Client: The target is a peptidoglycan binding-like domain-containing protein from Rhodobacterales: MFPAPRFLIGMCLVLGACTPPGASTGGKLSKFQIVQTAPVDAAAGTCWGNRVSPAVIETVDREILVQPAQVSSDGRIQQPAIYRKESRQEIVQERREVWTQIVCVTAFTDDFVASLQRALAARGFYKGPASGLMDNRTRTAIRKLQSEDGFEEAVLTLATARKLGLIAVERTQ

The starting minibinder is: GDEDDDDDEYDDEYYRELKRRADNGEASDAELLELLEMMLYPGYSNREYRKYYRLYMEQQARSQAQ

This is the structural model for those sequences.
Amino acid sequence: MFPAPRFLIGMCLVLGACTPPGASTGGKLSKFQIVQTAPVDAAAGTCWGNRVSPAVIETVDREILVQPAQVSSDGRIQQPAIYRKESRQEIVQERREVWTQIVCVTAFTDDFVASLQRALAARGFYKGPASGLMDNRTRTAIRKLQSEDGFEEAVLTLATARKLGLIAVERTQ
Amino acid sequence: GDEDDDDDEYDDEYYRELKRRADNGEASDAELLELLEMMLYPGYSNREYRKYYRLYMEQQARSQAQ
């Protein structure tokens, strides 16, 4: 290919006037983690995990106008504008947090886990007994089921628990 | 991921000390919740989960009595 790849980078800049923020520019989301905090409007007693993408900071050079041009009444420039070069760090992508509500770790009684295992078995994700033991087989089944929604973790989400009928859903008609 | 997993997520020595503090009544609510998370997802000890669940619920009851 003869056109330089740099042309493609330049064309990306032209096309990138509408590039989705951050998806490919380096502010990658962290590994999912259970946290003891919650998003701002969360109801009391809810439990959460998140993924965090740090802010992206770049050094930006700019010219600072020190003195504007001096222009006479007849439109002639008497003195050109004077600029000073300055270098500073700027945030080019804001920090991101992606929150997922999870089943609180205090909910995993033997009965809850046994119900979870039965529900996973009914959907073909779990082949073991409804033992009430949160074992590797049960965790693998959770991960497989949740992967269908793009959540490749064994941490049981509230949405999944509701889908399985383990947590009551507010009546929506 | 190689760096995602190994992490640091569950340092055995850290969790051993955390269990020791919990057993001695020295763990905070946050520390007990951390033990429950560890027993539930990477740890697999249902016996220890029940133990620390009980400790957590007792500690919660004492806090709410104030």

Consultant: Every structure and outcome here is a computed prediction, with no experiment behind it.

Client: Glu37, in the binder's second helix, rests against target Ile34. Should E37A go into the affinity-maturation round?

Consultant: No; it is predicted to undermine binding severely. The variant has no reliable bound pose. Alanine is probably too short to replace the glutamate's carbon stem against Ile34.

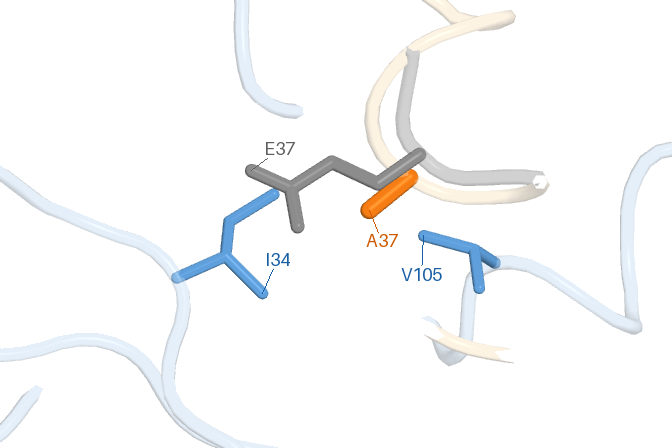
E37A overlaid on the parent's pose near target Ile34 and Val105, with the old side chain gray, the new one orange and target residues blue. The close-ups each come from a single predicted structure, whose polar contacts are dashed; the description keeps to bonds found in a majority of the models.

Client: Binder Tyr41, on the same helix, contacts target Ile34, Met134, Ala154 and Val155, and hydrogen-bonds with Arg139 and the Leu156 backbone. Could Y41V weaken the interaction?

Consultant: Yes, a large loss is predicted, and no convincing complex emerges. Valine has neither the ring to span that surface nor the hydroxyl to reach Leu156.

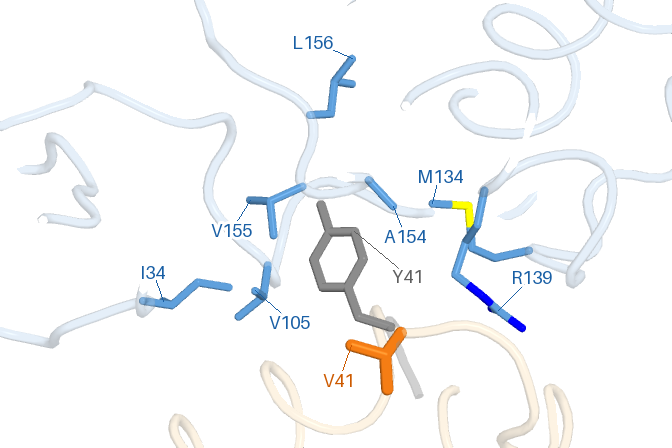
Y41V overlaid on the parent's pose near target Ile34, Met134, Val155 and Leu156.

Client: Binder Glu34 only grazes target Gln36. Is E34T likely to be harmful?

Consultant: Yes, it is predicted to harm binding. Threonine hydrogen-bonds to Gln36 and binder Glu37 picks up target Val105, but binder Leu33 leaves Gln36 and binder Tyr49 loses its bond to the target's Phe108 backbone. A β-branched residue may sit awkwardly in this helix.

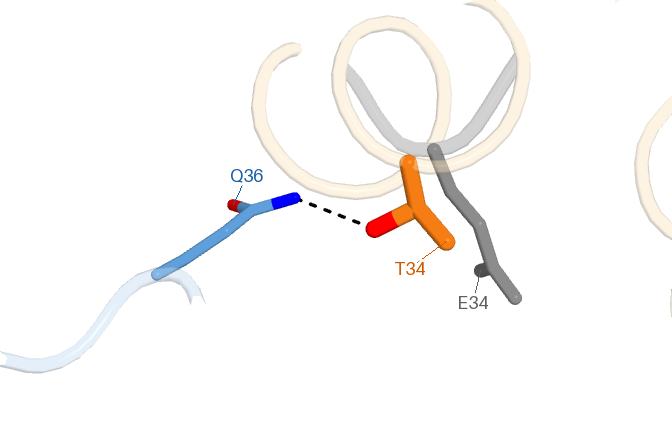
E34T beside target Gln36.

Client: Binder Leu40 nestles against target Val105, Phe108 and Met134, while its backbone bonds to Arg139. Where does L40E land relative to the parent?

Consultant: Far below it in the predictions, with no dependable pose. Burying a carboxylate among those nonpolar side chains probably costs too much.

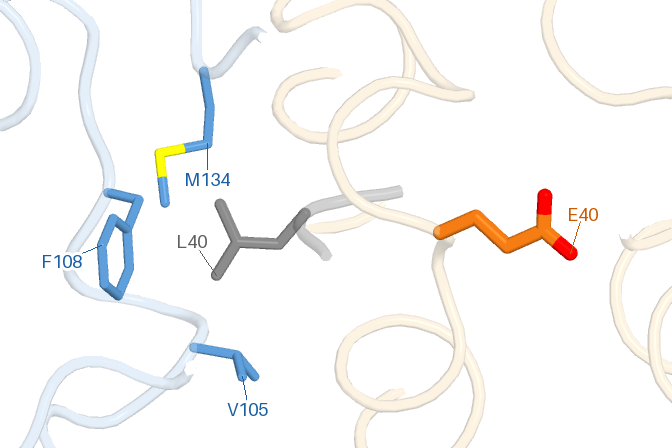
L40E overlaid on the parent's pose near target Val105, Phe108 and Met134.

Client: I'm thinking about Y53R in the binder's third helix, where the tyrosine leans on target Thr106. Worth it?

Consultant: Probably, yes; a gain in binding is predicted. Arginine hydrogen-bonds to the Thr106 backbone, and its long, flexible donor seems to suit that loop better than packing alone. This variant becomes the parent.

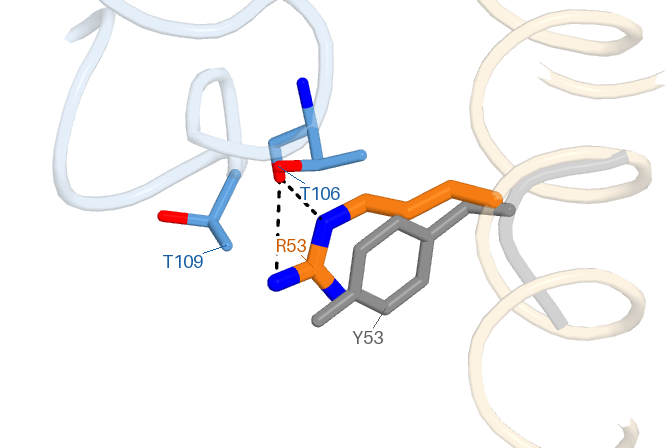
Y53R beside target Thr106 and Thr109.

Client: Binder Pro42, in the loop after the second helix, has no lasting target contact. Choose one label for P42K: beneficial, detrimental or neutral.

Consultant: Beneficial, as modelled. Lysine finds no stable partner either, while binder Tyr44 loses its packing with target Arg139 and binder Tyr49 with target Val105. The contacts don't explain the gain, though removing proline might relax the loop. The parent now carries Y53R/P42K.

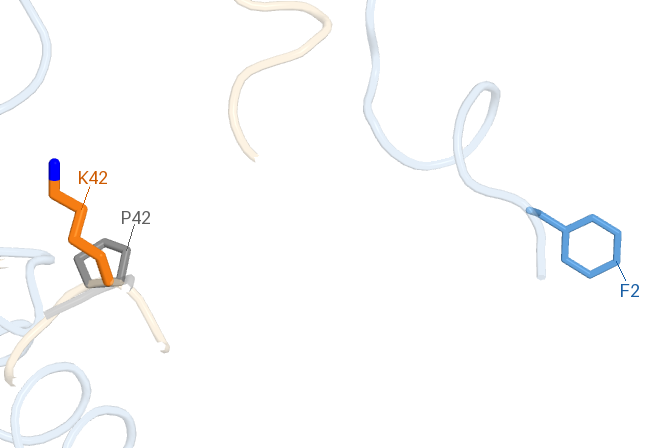
P42K with target Phe2.

Client: Binder Tyr56, in the third helix, lies against target Thr106. Should Y56R go into the maturation round?

Consultant: No; it is expected to undermine binding. Arginine still touches Thr106, and binder Tyr49 even gains contacts with target Val105 and the Thr106 backbone. The contacts leave the drop unexplained; perhaps a flat ring covers the threonine better.

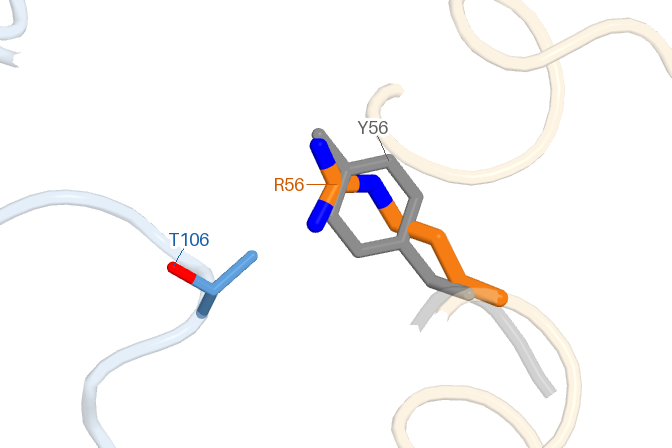
Y56R beside target Thr106.

Client: Binder Arg50, also in the third helix, forms a salt bridge with target Asp110. Could R50K weaken the interaction?

Consultant: Unlikely; predicted binding stays similar. Lysine keeps the positive charge and the salt bridge.

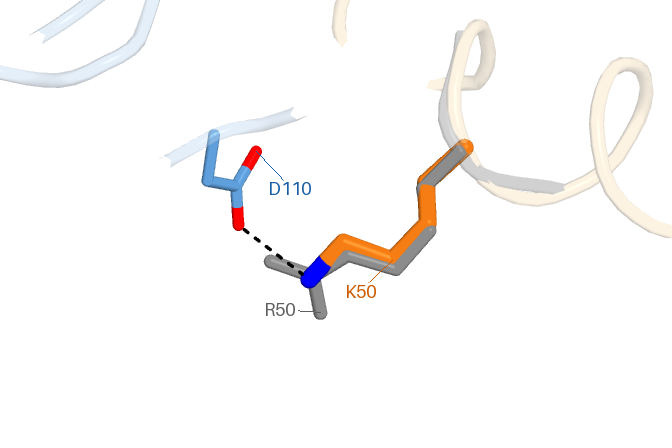
R50K beside target Asp110.

Client: Is R50F, at that same partner of target Asp110, likely to be harmful?

Consultant: No, it is modelled as neutral. The ring settles against target Thr109, Asp110 and Leu133. Either that packing offsets the lost salt bridge, or the bridge contributes little.

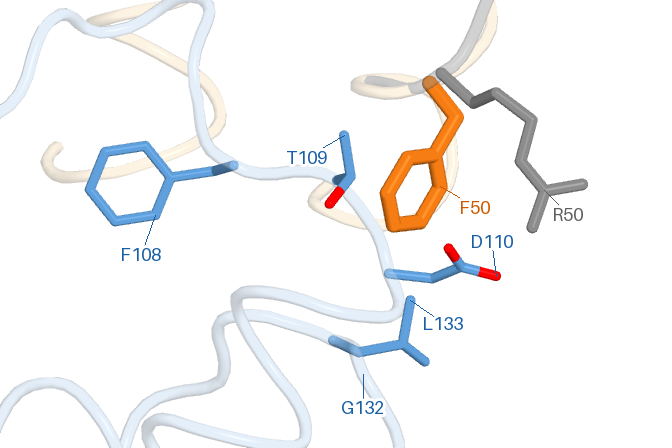
R50F near target Thr109, Asp110 and Leu133.

Client: Back at binder Glu34, which just brushes target Gln36, where does E34Q land against the parent?

Consultant: On par in the predictions. Glutamine makes the same marginal contact. The charge appears dispensable, so threonine's problem was more likely its shape.

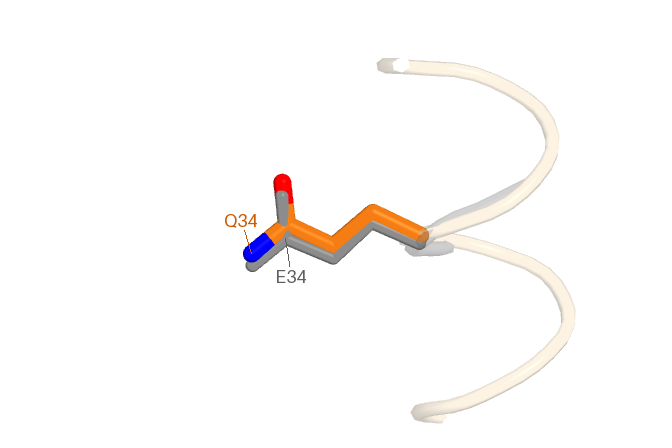
E34Q, with no target residue near enough to draw.

Client: In the current parent, binder Tyr41 meets target Ile34, Ala154 and Val155 and bonds to the Leu156 backbone. Is Y41M worth it?

Consultant: Probably not; predicted binding falls sharply. Methionine keeps Ile34 and Val155 but loses Ala154 and the hydrogen bond. Binder Leu40 also slips off target Met134, although binder Glu37 gains target Val105. Hydrophobicity alone seems insufficient here.

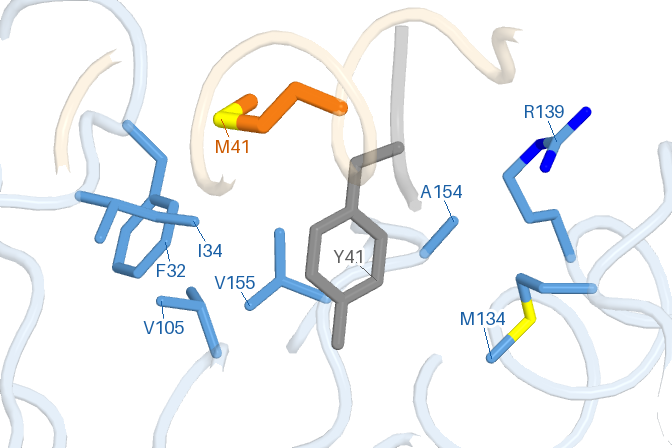
Y41M near target Ile34, Ala154 and Val155.

Client: Choose one label for L40Y, replacing the binder leucine that sits against target Val105, Phe108 and Met134.

Consultant: Strongly detrimental, by prediction. Tyrosine keeps Phe108, Met134 and the backbone bond to Arg139, but trades Val105 for Val113. Binder Glu37 and Tyr41 pick up Val105, and Tyr41 abandons target Ala154 and Leu156, bonding to the Val103 backbone instead. The larger ring seems to displace its neighbor.

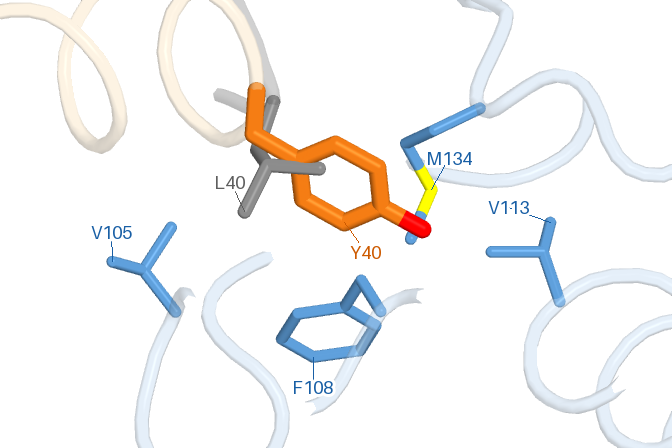
L40Y among target Val105, Phe108, Val113 and Met134.

Client: Should L40F, at that same nonpolar patch, go into the maturation round?

Consultant: No; it is computed to undermine binding heavily. Phenylalanine keeps all of leucine's contacts and adds target Val113. Yet binder Glu37 and Tyr41 shift as before, and binder Tyr49 loses its bond to the target's Phe108 backbone. Since both rings displace Tyr41, bulk is a likelier cause than the hydroxyl.

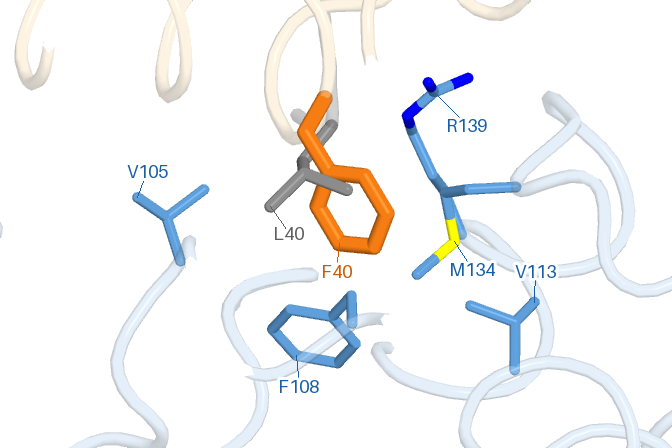
L40F among target Val105, Phe108, Val113 and Met134.

Client: Could Y41K weaken the interaction? The binder's tyrosine there spans target Ile34, Ala154, Val155 and the Leu156 backbone.

Consultant: Yes, drastically in the model, which finds no trustworthy pose. Lysine brings a charge to a largely nonpolar site and, like valine and methionine, probably cannot stand in for a rigid ring tipped with a hydroxyl.

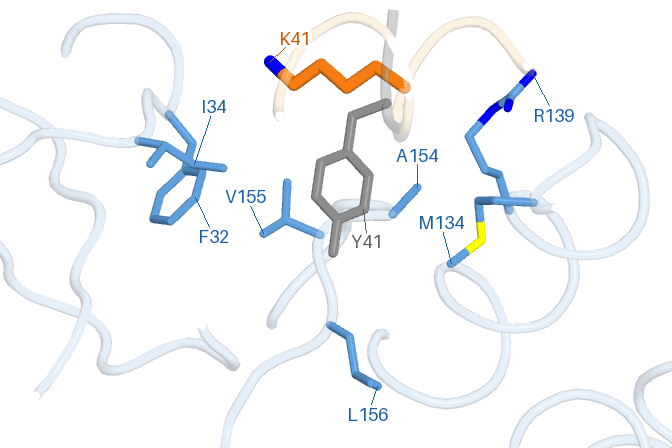
Y41K overlaid on the parent's pose near target Ile34, Ala154, Val155 and Leu156.

Client: Binder Leu33, in the second helix, presses on target Gln36. Is L33K likely to be harmful?

Consultant: Yes, weaker binding is predicted. Lysine hydrogen-bonds to Gln36, but the backbone of binder Ala30 loses its own bond to that residue. The new bond apparently fails to repay the lost one and leucine's packing.

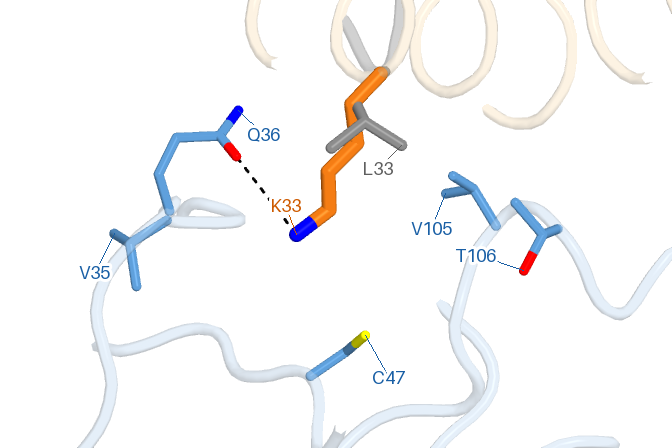
L33K near target Gln36 and Val105.

Client: Where does R50M land relative to the parent, whose arginine pairs with target Asp110?

Consultant: About level, as modelled. Methionine rests on target Thr109, as binder Arg53 now does too, and binder Tyr49 adds a bond to the target's Thr106 backbone. Again the salt bridge looks replaceable.

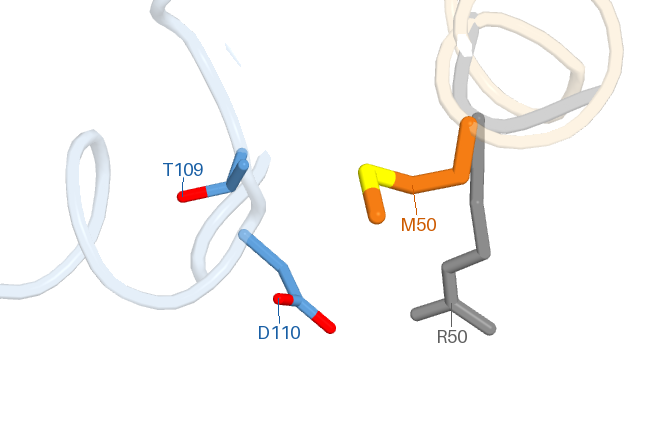
R50M beside target Thr109 and Asp110.

Client: I'm considering R53M, where the binder's arginine bonds to the backbone of target Thr106. Worth it?

Consultant: Probably not; a steep fall in binding is predicted. Methionine merely packs against Thr106, and binder Tyr49 loses its bond to the target's Phe108 backbone. With both tyrosine and methionine trailing arginine, the backbone hydrogen bond looks like what this position contributes.

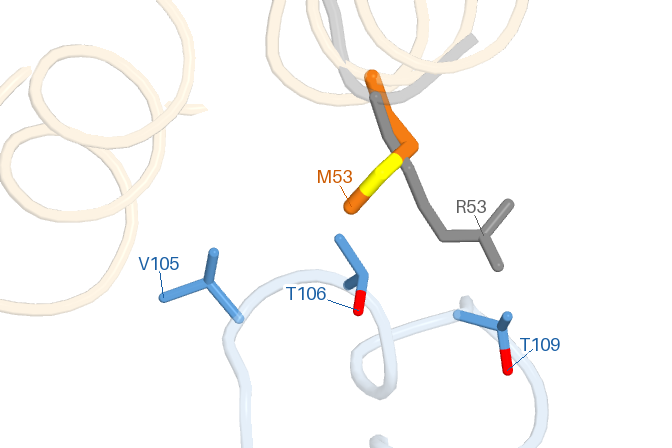
R53M near target Val105, Thr106 and Thr109.

Client: Binder Asn46, in the loop, touches target Met134 and bonds to its backbone. Which label fits N46F: beneficial, detrimental or neutral?

Consultant: Neutral, in the predictions. Phenylalanine gives up the hydrogen bond but lies against target Leu133 and Met134, so nonpolar contact plausibly compensates.

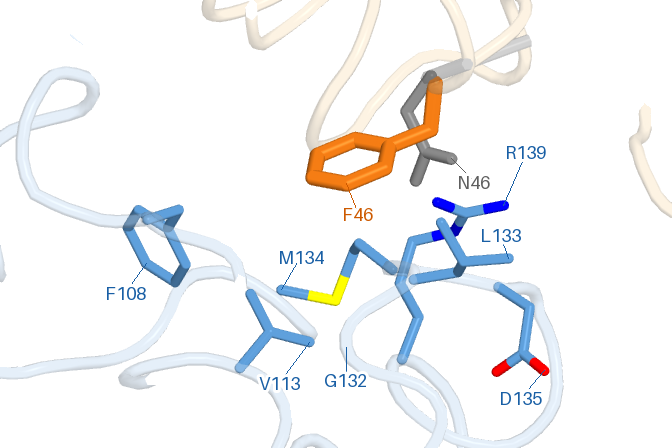
N46F near target Leu133 and Met134.

Client: Binder Tyr49, in the third helix, packs against target Phe108 and bonds to the backbones of Val105 and Phe108. Should Y49Q go into the maturation round?

Consultant: No; predicted binding suffers greatly. Glutamine bonds to the target's Met134 backbone instead. Binder Asn46 gains target Asp135 and Arg139, while binder Arg53 switches from the target's Thr106 backbone to that of Phe108. These rearranged contacts apparently cannot replace a ring that packs while placing its hydroxyl against the loop.

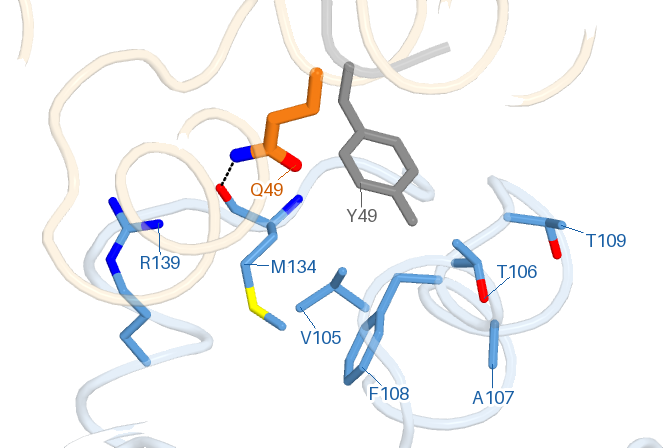
Y49Q near target Val105, Phe108 and Met134.

Client: Which design comes out best overall?

Consultant: The Y53R/P42K variant, predicted to bind far better than the start, with a confidently modelled interface: GDEDDDDDEYDDEYYRELKRRADNGEASDAELLELLEMMLYKGYSNREYRKYRRLYMEQQARSQAQ

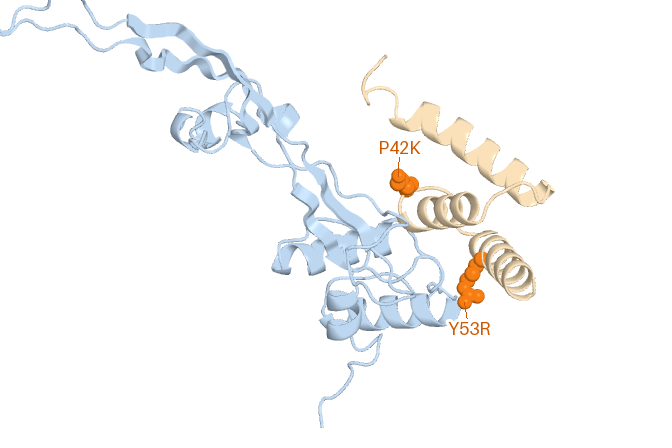
The final complex, with the target pale blue, the binder pale orange and the Y53R/P42K side chains as orange spheres.

Client: What does this target want from a binder?

Consultant: The predictions favor a closely fitted nonpolar core with hydrogen bonds to the target's loop backbones. Binder Leu40 suits target Val105, Phe108 and Met134, where a negative charge or a larger ring fares badly. Binder Tyr41 and Tyr49 each supply a ring for packing and a hydroxyl for the backbone, the former at target Leu156 and the latter at Val105 and Phe108. Binder position 53 favors a long donor, arginine, reaching the target's Thr106 backbone.

Around that core, the models favor keeping binder Leu33, Glu37 and Tyr56 for packing, and prefer lysine to proline at 42 for unclear reasons. Binder position 50 tolerates positive or nonpolar residues, 46 accepts phenylalanine, and 34 takes glutamine but not threonine. Avoid shrinking Glu37, replacing the core tyrosines, crowding position 40, or accepting a new contact that dislodges an established backbone bond.